# Reading an antibody interface with barstar, swap by swap

The starting design is an antibody Fv that sits against a largely helical face of barstar, the inhibitor of barnase, here from Pseudomonadota. All structures and binding outcomes below are predicted, not measured.

Target sequence: MSATEAVVVMDGTRLVGHDKFHDSFAETFGFPDFYGRNMDAWIDCMSCLDDPDAGMSKLTIEPGKALTVRINNYLHFKDAAPQQWVDLMECAAFVNWRRTEKGRGAVLALAFYD

Starting design: VH: QVQLQESGPGLVKPSETLSLTCTVSGFSVEYYGWHWVRQAPGKGLEWLGVIYAESGPTYNTPFTSRLTISVDTSKNQFSLKLSSVTAADTAVYYCARSEVLALDHWGQGTLVTVSS VL: EIVLTQSPDFQSVTPKEKVTITCRASQSVDVFLHWYQQKPDQSPKLLIKHIKVLVSGIPSRFSGSGSGTDFTLTINSLEAEDAATYYCQQFFKYIATFGQGTKLEIK

Numbering is sequential along each chain, without an antibody scheme. Antibody residues are marked heavy or light; unmarked residues belong to the target.

The light chain covers Phe94, Trp97 and the charged residues Arg98, Glu101 and Lys102. The third heavy-chain binding loop, CDR-H3, lies against Asp40, Ile43 and Phe94, near Asp87 and Glu90. CDR-H2 follows the stretch from Gly36 to Asp40, while CDR-H1 reaches His18 and Gln83.

Each trial is compared with the reference, the best design so far, which is initially the starting design.

## 1. Light phenylalanine 32 to tyrosine

Light Phe32, in CDR-L1, rests against Phe94 and Arg98. Once it becomes tyrosine, the binder is predicted to grip the target far more tightly, and the swap is carried forward.

The ring keeps both partners, while heavy Tyr31 gains a hydrogen bond to the His18 backbone. The added hydroxyl may subtly alter how the antibody sits, but the local contacts do not explain so large a gain.

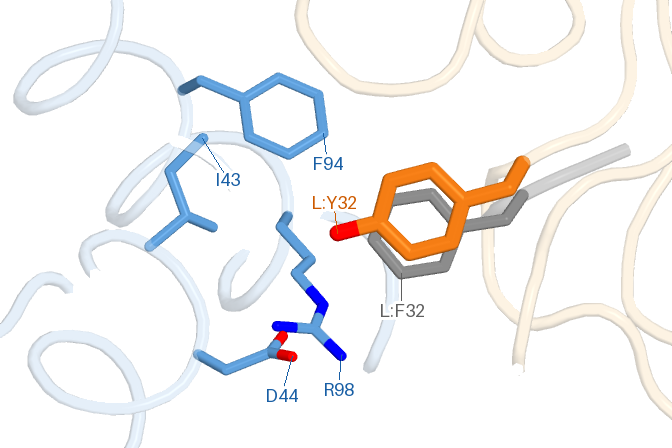
Light phenylalanine 32 (old side chain, gray) to tyrosine (new, orange), with target Ile43, Asp44, Phe94 and Arg98 in blue. Here and below, any dashes link polar atoms that lie close in one sampled model; only those that persist from model to model count as bonds in the text.

## 2. Light valine 31 to isoleucine

Light Val31 nestles against Phe94, Trp97 and Arg98. The isoleucine variant shows a large loss of predicted affinity, so valine stays.

The variant cannot be placed reliably, leaving its contacts unknown. Isoleucine is just one carbon larger, so this spot may have little spare room.

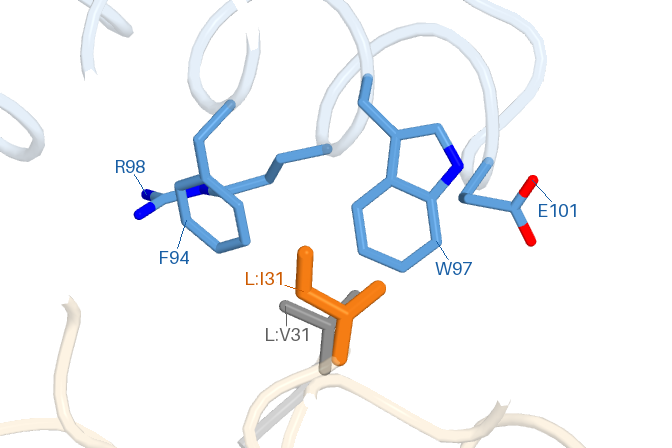
Light valine 31 to isoleucine, with target Phe94, Trp97, Arg98 and Glu101.

## 3. Light aspartate 30 to asparagine

Light Asp30 forms salt bridges with Arg98 and Lys102. Modelling asparagine here suggests far poorer binding, and the reference stands.

No trustworthy pose emerges. Asparagine is similar in size but neutral, so the negative charge is probably what suits these basic partners.

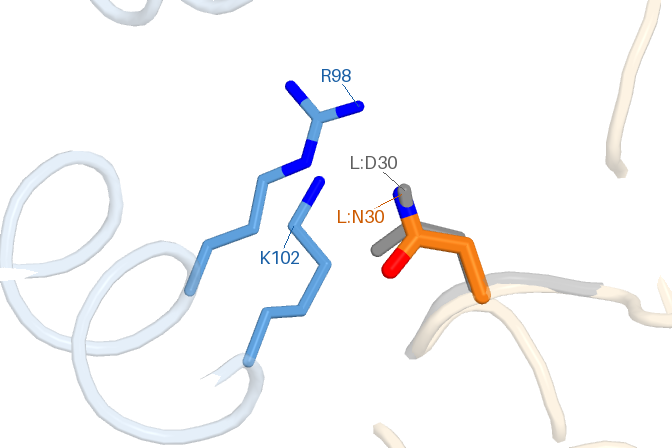
Light aspartate 30 to asparagine, overlaid on the reference pose, with target Arg98 and Lys102.

## 4. Heavy tyrosine 31 to threonine and heavy glutamate 54 to arginine

Heavy Tyr31 touches His18 and Gln84 and hydrogen-bonds to the His18 backbone. Heavy Glu54 touches His18 and forms a salt bridge with Arg37, near acidic Asp19. What these swaps do, basically, is reduce predicted binding; neither is kept.

The antibody adopts a different pose, with heavy Thr31 meeting Phe94 and Arg98 and heavy Arg54 pairing with Asp40. Losing the ring or putting positive charge beside Arg37 could each disfavor the original arrangement.

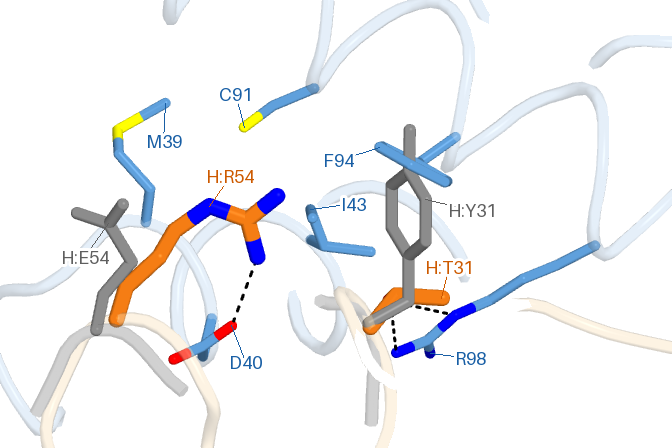
Heavy tyrosine 31 to threonine and heavy glutamate 54 to arginine, the reference overlaid on the variant's pose, with target Asp40, Ile43, Phe94 and Arg98.

## 5. Heavy tyrosine 32 to leucine

Heavy Tyr32 leans on Asp87 and hydrogen-bonds to it and to Gln83. Assuming the binder acquires leucine here, the complex is expected to be far less stable. Tyrosine stays.

Leucine finds no lasting partner, the pose shifts, and neighboring CDR-H1 contacts with His18 and Gln83 disappear. Tyrosine, with a hydroxyl that leucine lacks, probably helps anchor the whole loop.

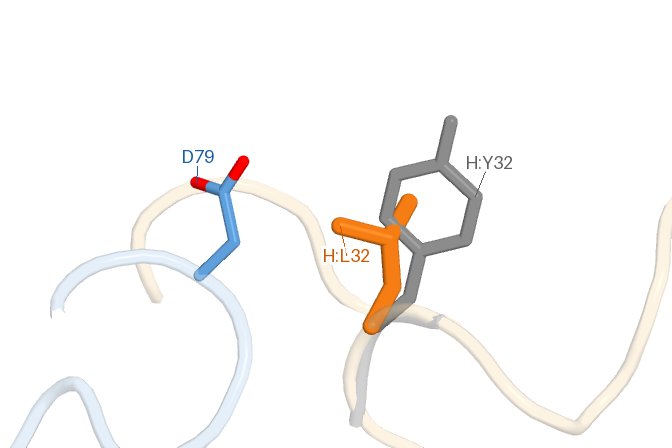
Heavy tyrosine 32 to leucine, the reference overlaid on the variant's pose, with target Asp79.

## 6. Heavy proline 57 to serine and heavy threonine 58 to aspartate

Neither CDR-H2 residue consistently touches the target. What this variant does to predicted binding, relative to the reference, is reduce it, so both swaps are dropped.

The replacements also lack steady partners, so contacts do not explain the result. A change in loop stiffness or charge is one possibility.

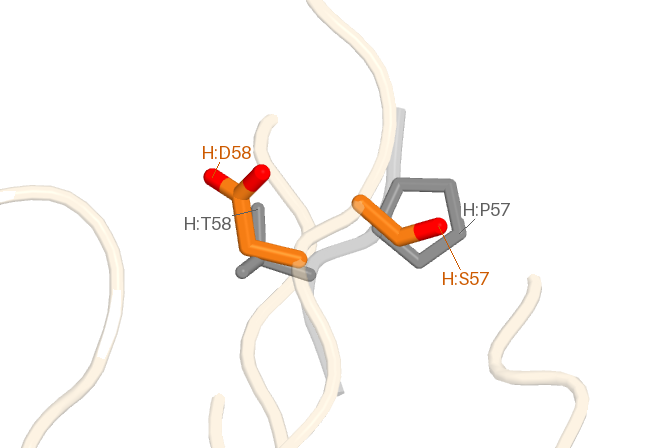
Heavy proline 57 to serine and heavy threonine 58 to aspartate, with no target residue near enough to draw.

## 7. Heavy phenylalanine 27 to tyrosine

Heavy Phe27, in CDR-H1, lies against Gln83. With tyrosine in place, the binder is predicted to grip about as tightly as the reference, which is retained.

Tyrosine keeps the contact and adds a hydrogen bond to Gln83. That bond may only repay the cost of separating both groups from water.

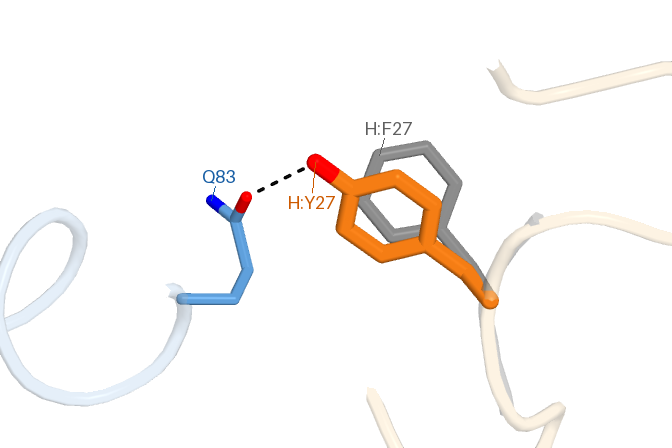
Heavy phenylalanine 27 to tyrosine, with target Gln83.

## 8. Heavy tyrosine 31 to alanine and light aspartate 30 to glycine

Heavy Tyr31 meets His18 and Gln84, while light Asp30 pairs with Arg98 and Lys102. The double swap brings a large loss of predicted affinity and is set aside.

In a different pose, the backbone of heavy Ala31 hydrogen-bonds to Asn38, and light Gly30 has no regular partner. The missing charge probably contributes, as trial 3 suggests, but the effects cannot be separated.

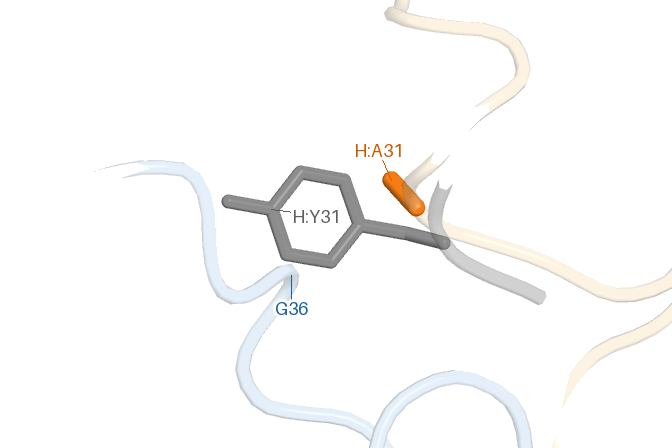
Heavy tyrosine 31 to alanine, the reference overlaid on the variant's pose, with target Gly36.

## 9. Heavy leucine 101 to arginine

Heavy Leu101, in CDR-H3, rests on Asp40. Modelling the swap suggests better binding, and this variant becomes the reference.

Arginine still touches Asp40 and adds a salt bridge to Asp44, although heavy Val100 loses its backbone hydrogen bond to Asp40. A long, positive side chain seems to suit this acidic patch better than a hydrocarbon.

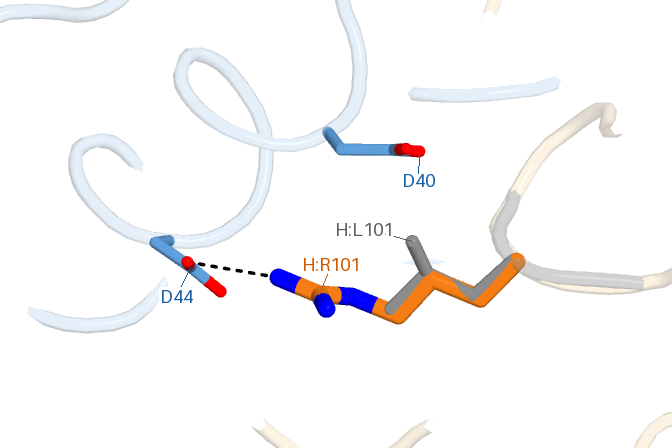
Heavy leucine 101 to arginine, with target Asp40 and Asp44.

## 10. Heavy tyrosine 52 to serine

Heavy Tyr52, in CDR-H2, presses against Asn38 and hydrogen-bonds to Asp40. In essence, the swap cuts predicted binding sharply, so tyrosine remains.

Serine only grazes Asn38 and loses the bond to Asp40. It too has a hydroxyl, but apparently lacks the reach and packing surface that the ring supplies.

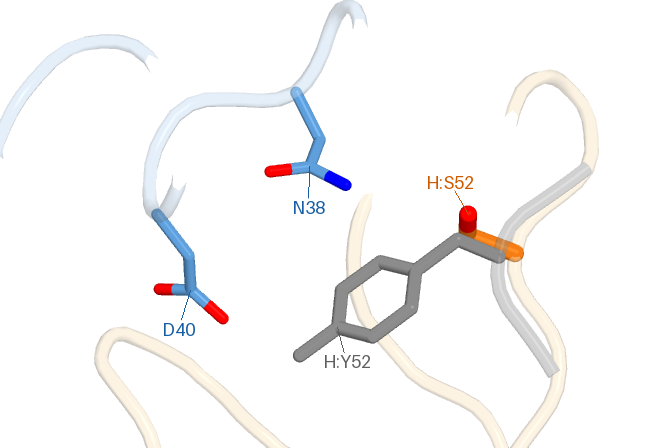
Heavy tyrosine 52 to serine, with target Asn38 and Asp40.

## 11. Heavy tyrosine 52 to glutamate and heavy valine 100 to isoleucine

Heavy Tyr52 engages Asn38 and Asp40; heavy Val100 sits against Ile43 and Phe94. Given both swaps, the complex is expected to be far less stable, and the reference stands.

Heavy Glu52 hydrogen-bonds to Asn38 but brings negative charge near Asp40, and heavy Arg101 loses its contacts with Asp40 and Asp44. Heavy Ile100 adds a contact with Cys91. Considering trial 10, replacing the tyrosine is the likelier cause, perhaps compounded by repulsion.

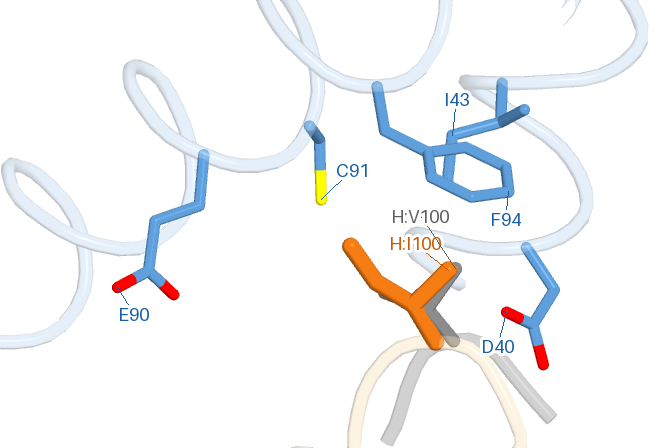
Heavy valine 100 to isoleucine, with target Asp40, Ile43, Glu90, Cys91 and Phe94.

## 12. Heavy arginine 101 to lysine and light tyrosine 32 to phenylalanine

Heavy Arg101 touches Asp40 and pairs with Asp44, while light Tyr32 rests on Phe94. The variant's effect on predicted binding is to reduce it, so neither swap is kept.

Lysine preserves arginine's contacts, phenylalanine touches Phe94 and Arg98, and heavy Val100 regains its backbone bond to Asp40. These contacts do not explain the decline. Trial 1 points toward the missing hydroxyl, leaving lysine's own effect unknown.

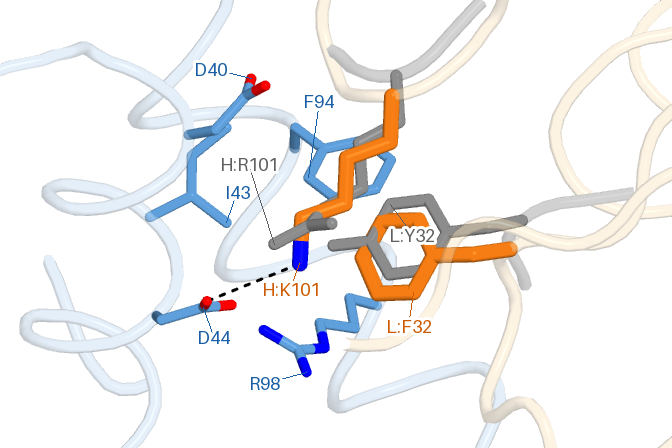
Heavy arginine 101 to lysine and light tyrosine 32 to phenylalanine, with target Asp40, Ile43, Asp44, Phe94 and Arg98.

## 13. Heavy glutamate 99 to lysine and heavy valine 100 to isoleucine

Heavy Glu99 lies near Asp87 and Glu90, which share its charge, and heavy Val100 touches Ile43 and Phe94. Once both swaps are made, the binder is predicted to grip more tightly. Both enter the reference.

Heavy Lys99 forms a salt bridge with Glu90, and heavy Ile100 reaches Cys91 as well as Ile43 and Phe94. Turning repulsion into attraction and filling more hydrophobic space could both help, but neither swap is tested alone.

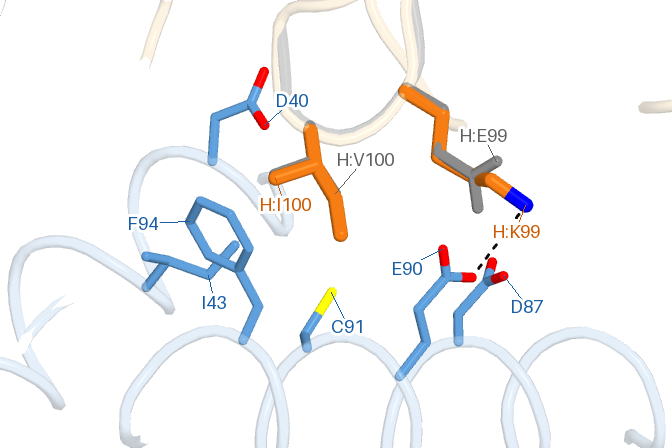
Heavy glutamate 99 to lysine and heavy valine 100 to isoleucine, with target Ile43, Asp87, Glu90, Cys91 and Phe94.

## 14. Heavy tyrosine 31 to tryptophan and light tyrosine 32 to threonine

Heavy Tyr31 meets His18 and Gln84; light Tyr32 lies against Phe94 and Arg98. This variant loses predicted affinity and is not kept.

Tryptophan retains both partners but not the hydrogen bond to the His18 backbone, and threonine makes no sustained contact. Either loss might outweigh the salt bridge that heavy Lys99 gains with Asp87.

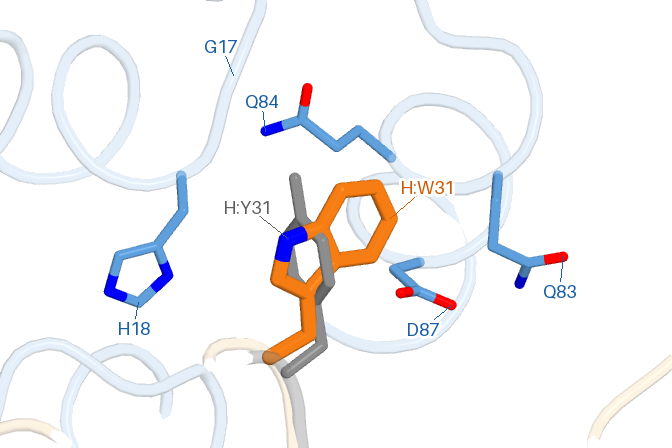
Heavy tyrosine 31 to tryptophan, with target Gly17, His18, Gln83, Gln84 and Asp87.

## 15. Light lysine 52 to isoleucine

Light Lys52, in CDR-L2, forms a salt bridge with Glu101. Modelling isoleucine here suggests essentially unchanged binding, and lysine stays.

Isoleucine gives up the salt bridge and settles against Trp97. The hydrophobic contact plausibly compensates for the charged one.

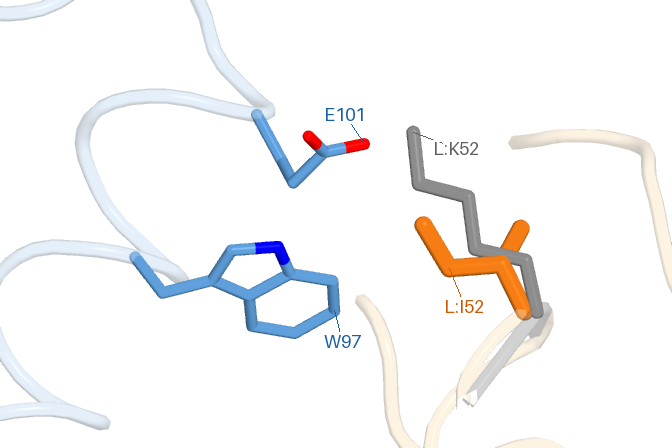
Light lysine 52 to isoleucine, with target Trp97 and Glu101.

## 16. Heavy tyrosine 31 to asparagine and light tyrosine 32 to phenylalanine

Heavy Tyr31 again starts against His18 and Gln84, and light Tyr32 against Phe94 and Arg98. Put simply, these swaps reduce predicted binding, so both tyrosines remain.

Asparagine touches His18 but loses Gln84 and the backbone bond, while phenylalanine keeps both partners. Other contacts rearrange: heavy Lys99 gains Asp87, for example, and heavy Arg101 leaves Asp40. Trial 1 suggests that the light-chain swap could account for the decline, so asparagine's share is uncertain.

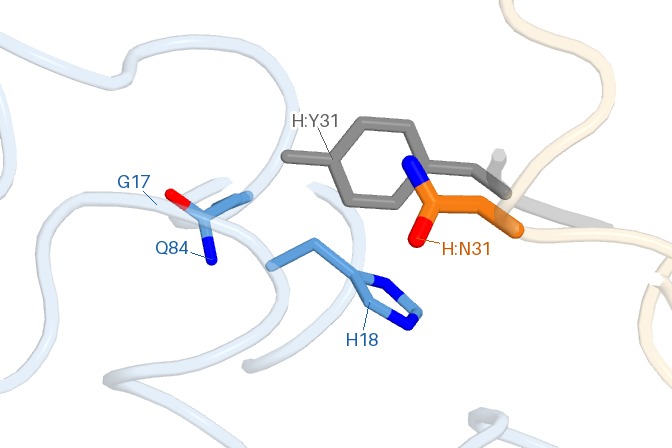
Heavy tyrosine 31 to asparagine, with target Gly17, His18 and Gln84.

## 17. Heavy glutamate 30 to glutamine

Heavy Glu30, in CDR-H1, touches His18 near the similarly charged Asp19. Assuming the binder acquires glutamine, the complex is expected to be about as stable as before. The reference is unchanged.

Glutamine stays against His18, removes the like-charge pairing, and hydrogen-bonds to both residues. Water may screen these interactions enough that the exchange matters little.

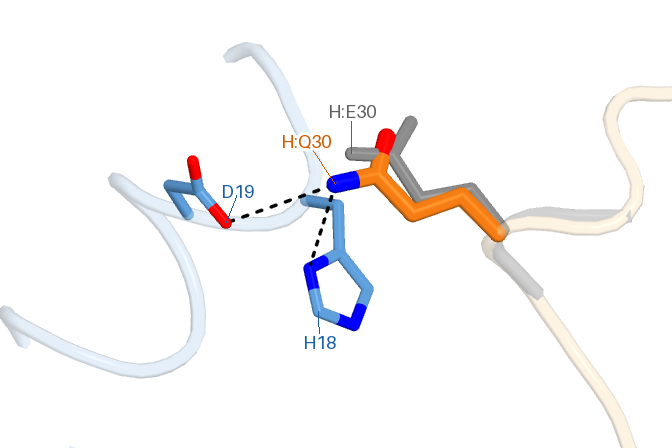
Heavy glutamate 30 to glutamine, with target His18 and Asp19.

## 18. Heavy glutamate 54 to aspartate

Heavy Glu54 lies against His18 and Arg37, forming a salt bridge with the latter near Asp19. What the swap does to predicted binding is essentially nothing, and glutamate stays.

Aspartate keeps these relationships and adds a hydrogen bond to His18. Either length of acid seems able to serve Arg37.

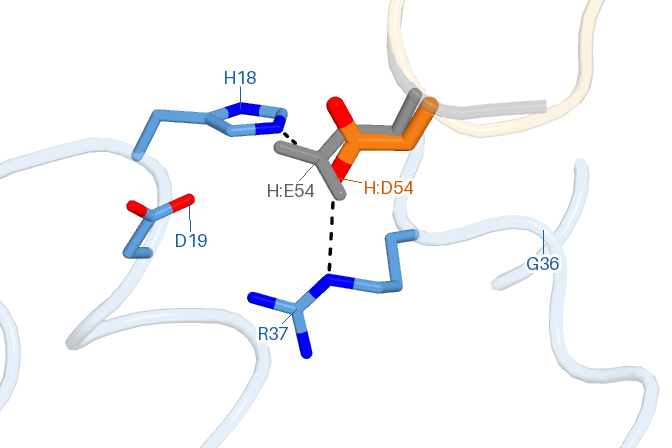
Heavy glutamate 54 to aspartate, with target His18, Asp19, Gly36 and Arg37.

## The best design and what barstar wants

The best design in the series is the variant from trial 13, predicted to bind far better than the start. It differs by light Tyr32 and heavy Lys99, Ile100 and Arg101.

Final design: VH: QVQLQESGPGLVKPSETLSLTCTVSGFSVEYYGWHWVRQAPGKGLEWLGVIYAESGPTYNTPFTSRLTISVDTSKNQFSLKLSSVTAADTAVYYCARSKIRALDHWGQGTLVTVSS VL: EIVLTQSPDFQSVTPKEKVTITCRASQSVDVYLHWYQQKPDQSPKLLIKHIKVLVSGIPSRFSGSGSGTDFTLTINSLEAEDAATYYCQQFFKYIATFGQGTKLEIK

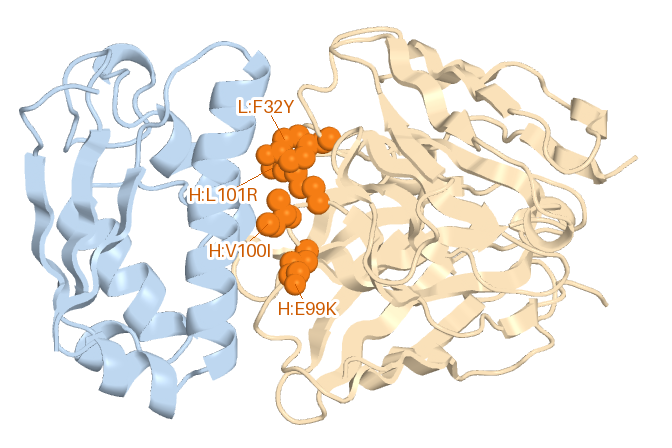
The whole final complex, with the target pale blue, the binder pale orange, and side chains that differ from the start as orange spheres.

The predictions favor matching charge patch by patch. CDR-H3 does best with heavy Arg101 facing Asp44 and with heavy Lys99 and Ile100, supported only as a pair, meeting Glu90 and the hydrophobic surface of Ile43, Cys91 and Phe94. Basic Arg98 and Lys102 instead favor an acid at light 30.

They also favor tyrosine at light 32 against Phe94 and Arg98, at heavy 32 against Asp87, and at heavy 52 against Asn38 and Asp40. Heavy Tyr31 looks worth keeping beside His18, though it is never changed alone. Heavy 27, 30 and 54 and light 52 each tolerate an alternative, but extra hydrogen bonds at those heavy positions bring no clear predicted gain.

The changes the predictions discourage are enlarging light Val31 to isoleucine, neutralizing light Asp30, replacing heavy Pro57 and Thr58 together with serine and aspartate, and trading the interface tyrosines for smaller or acidic side chains.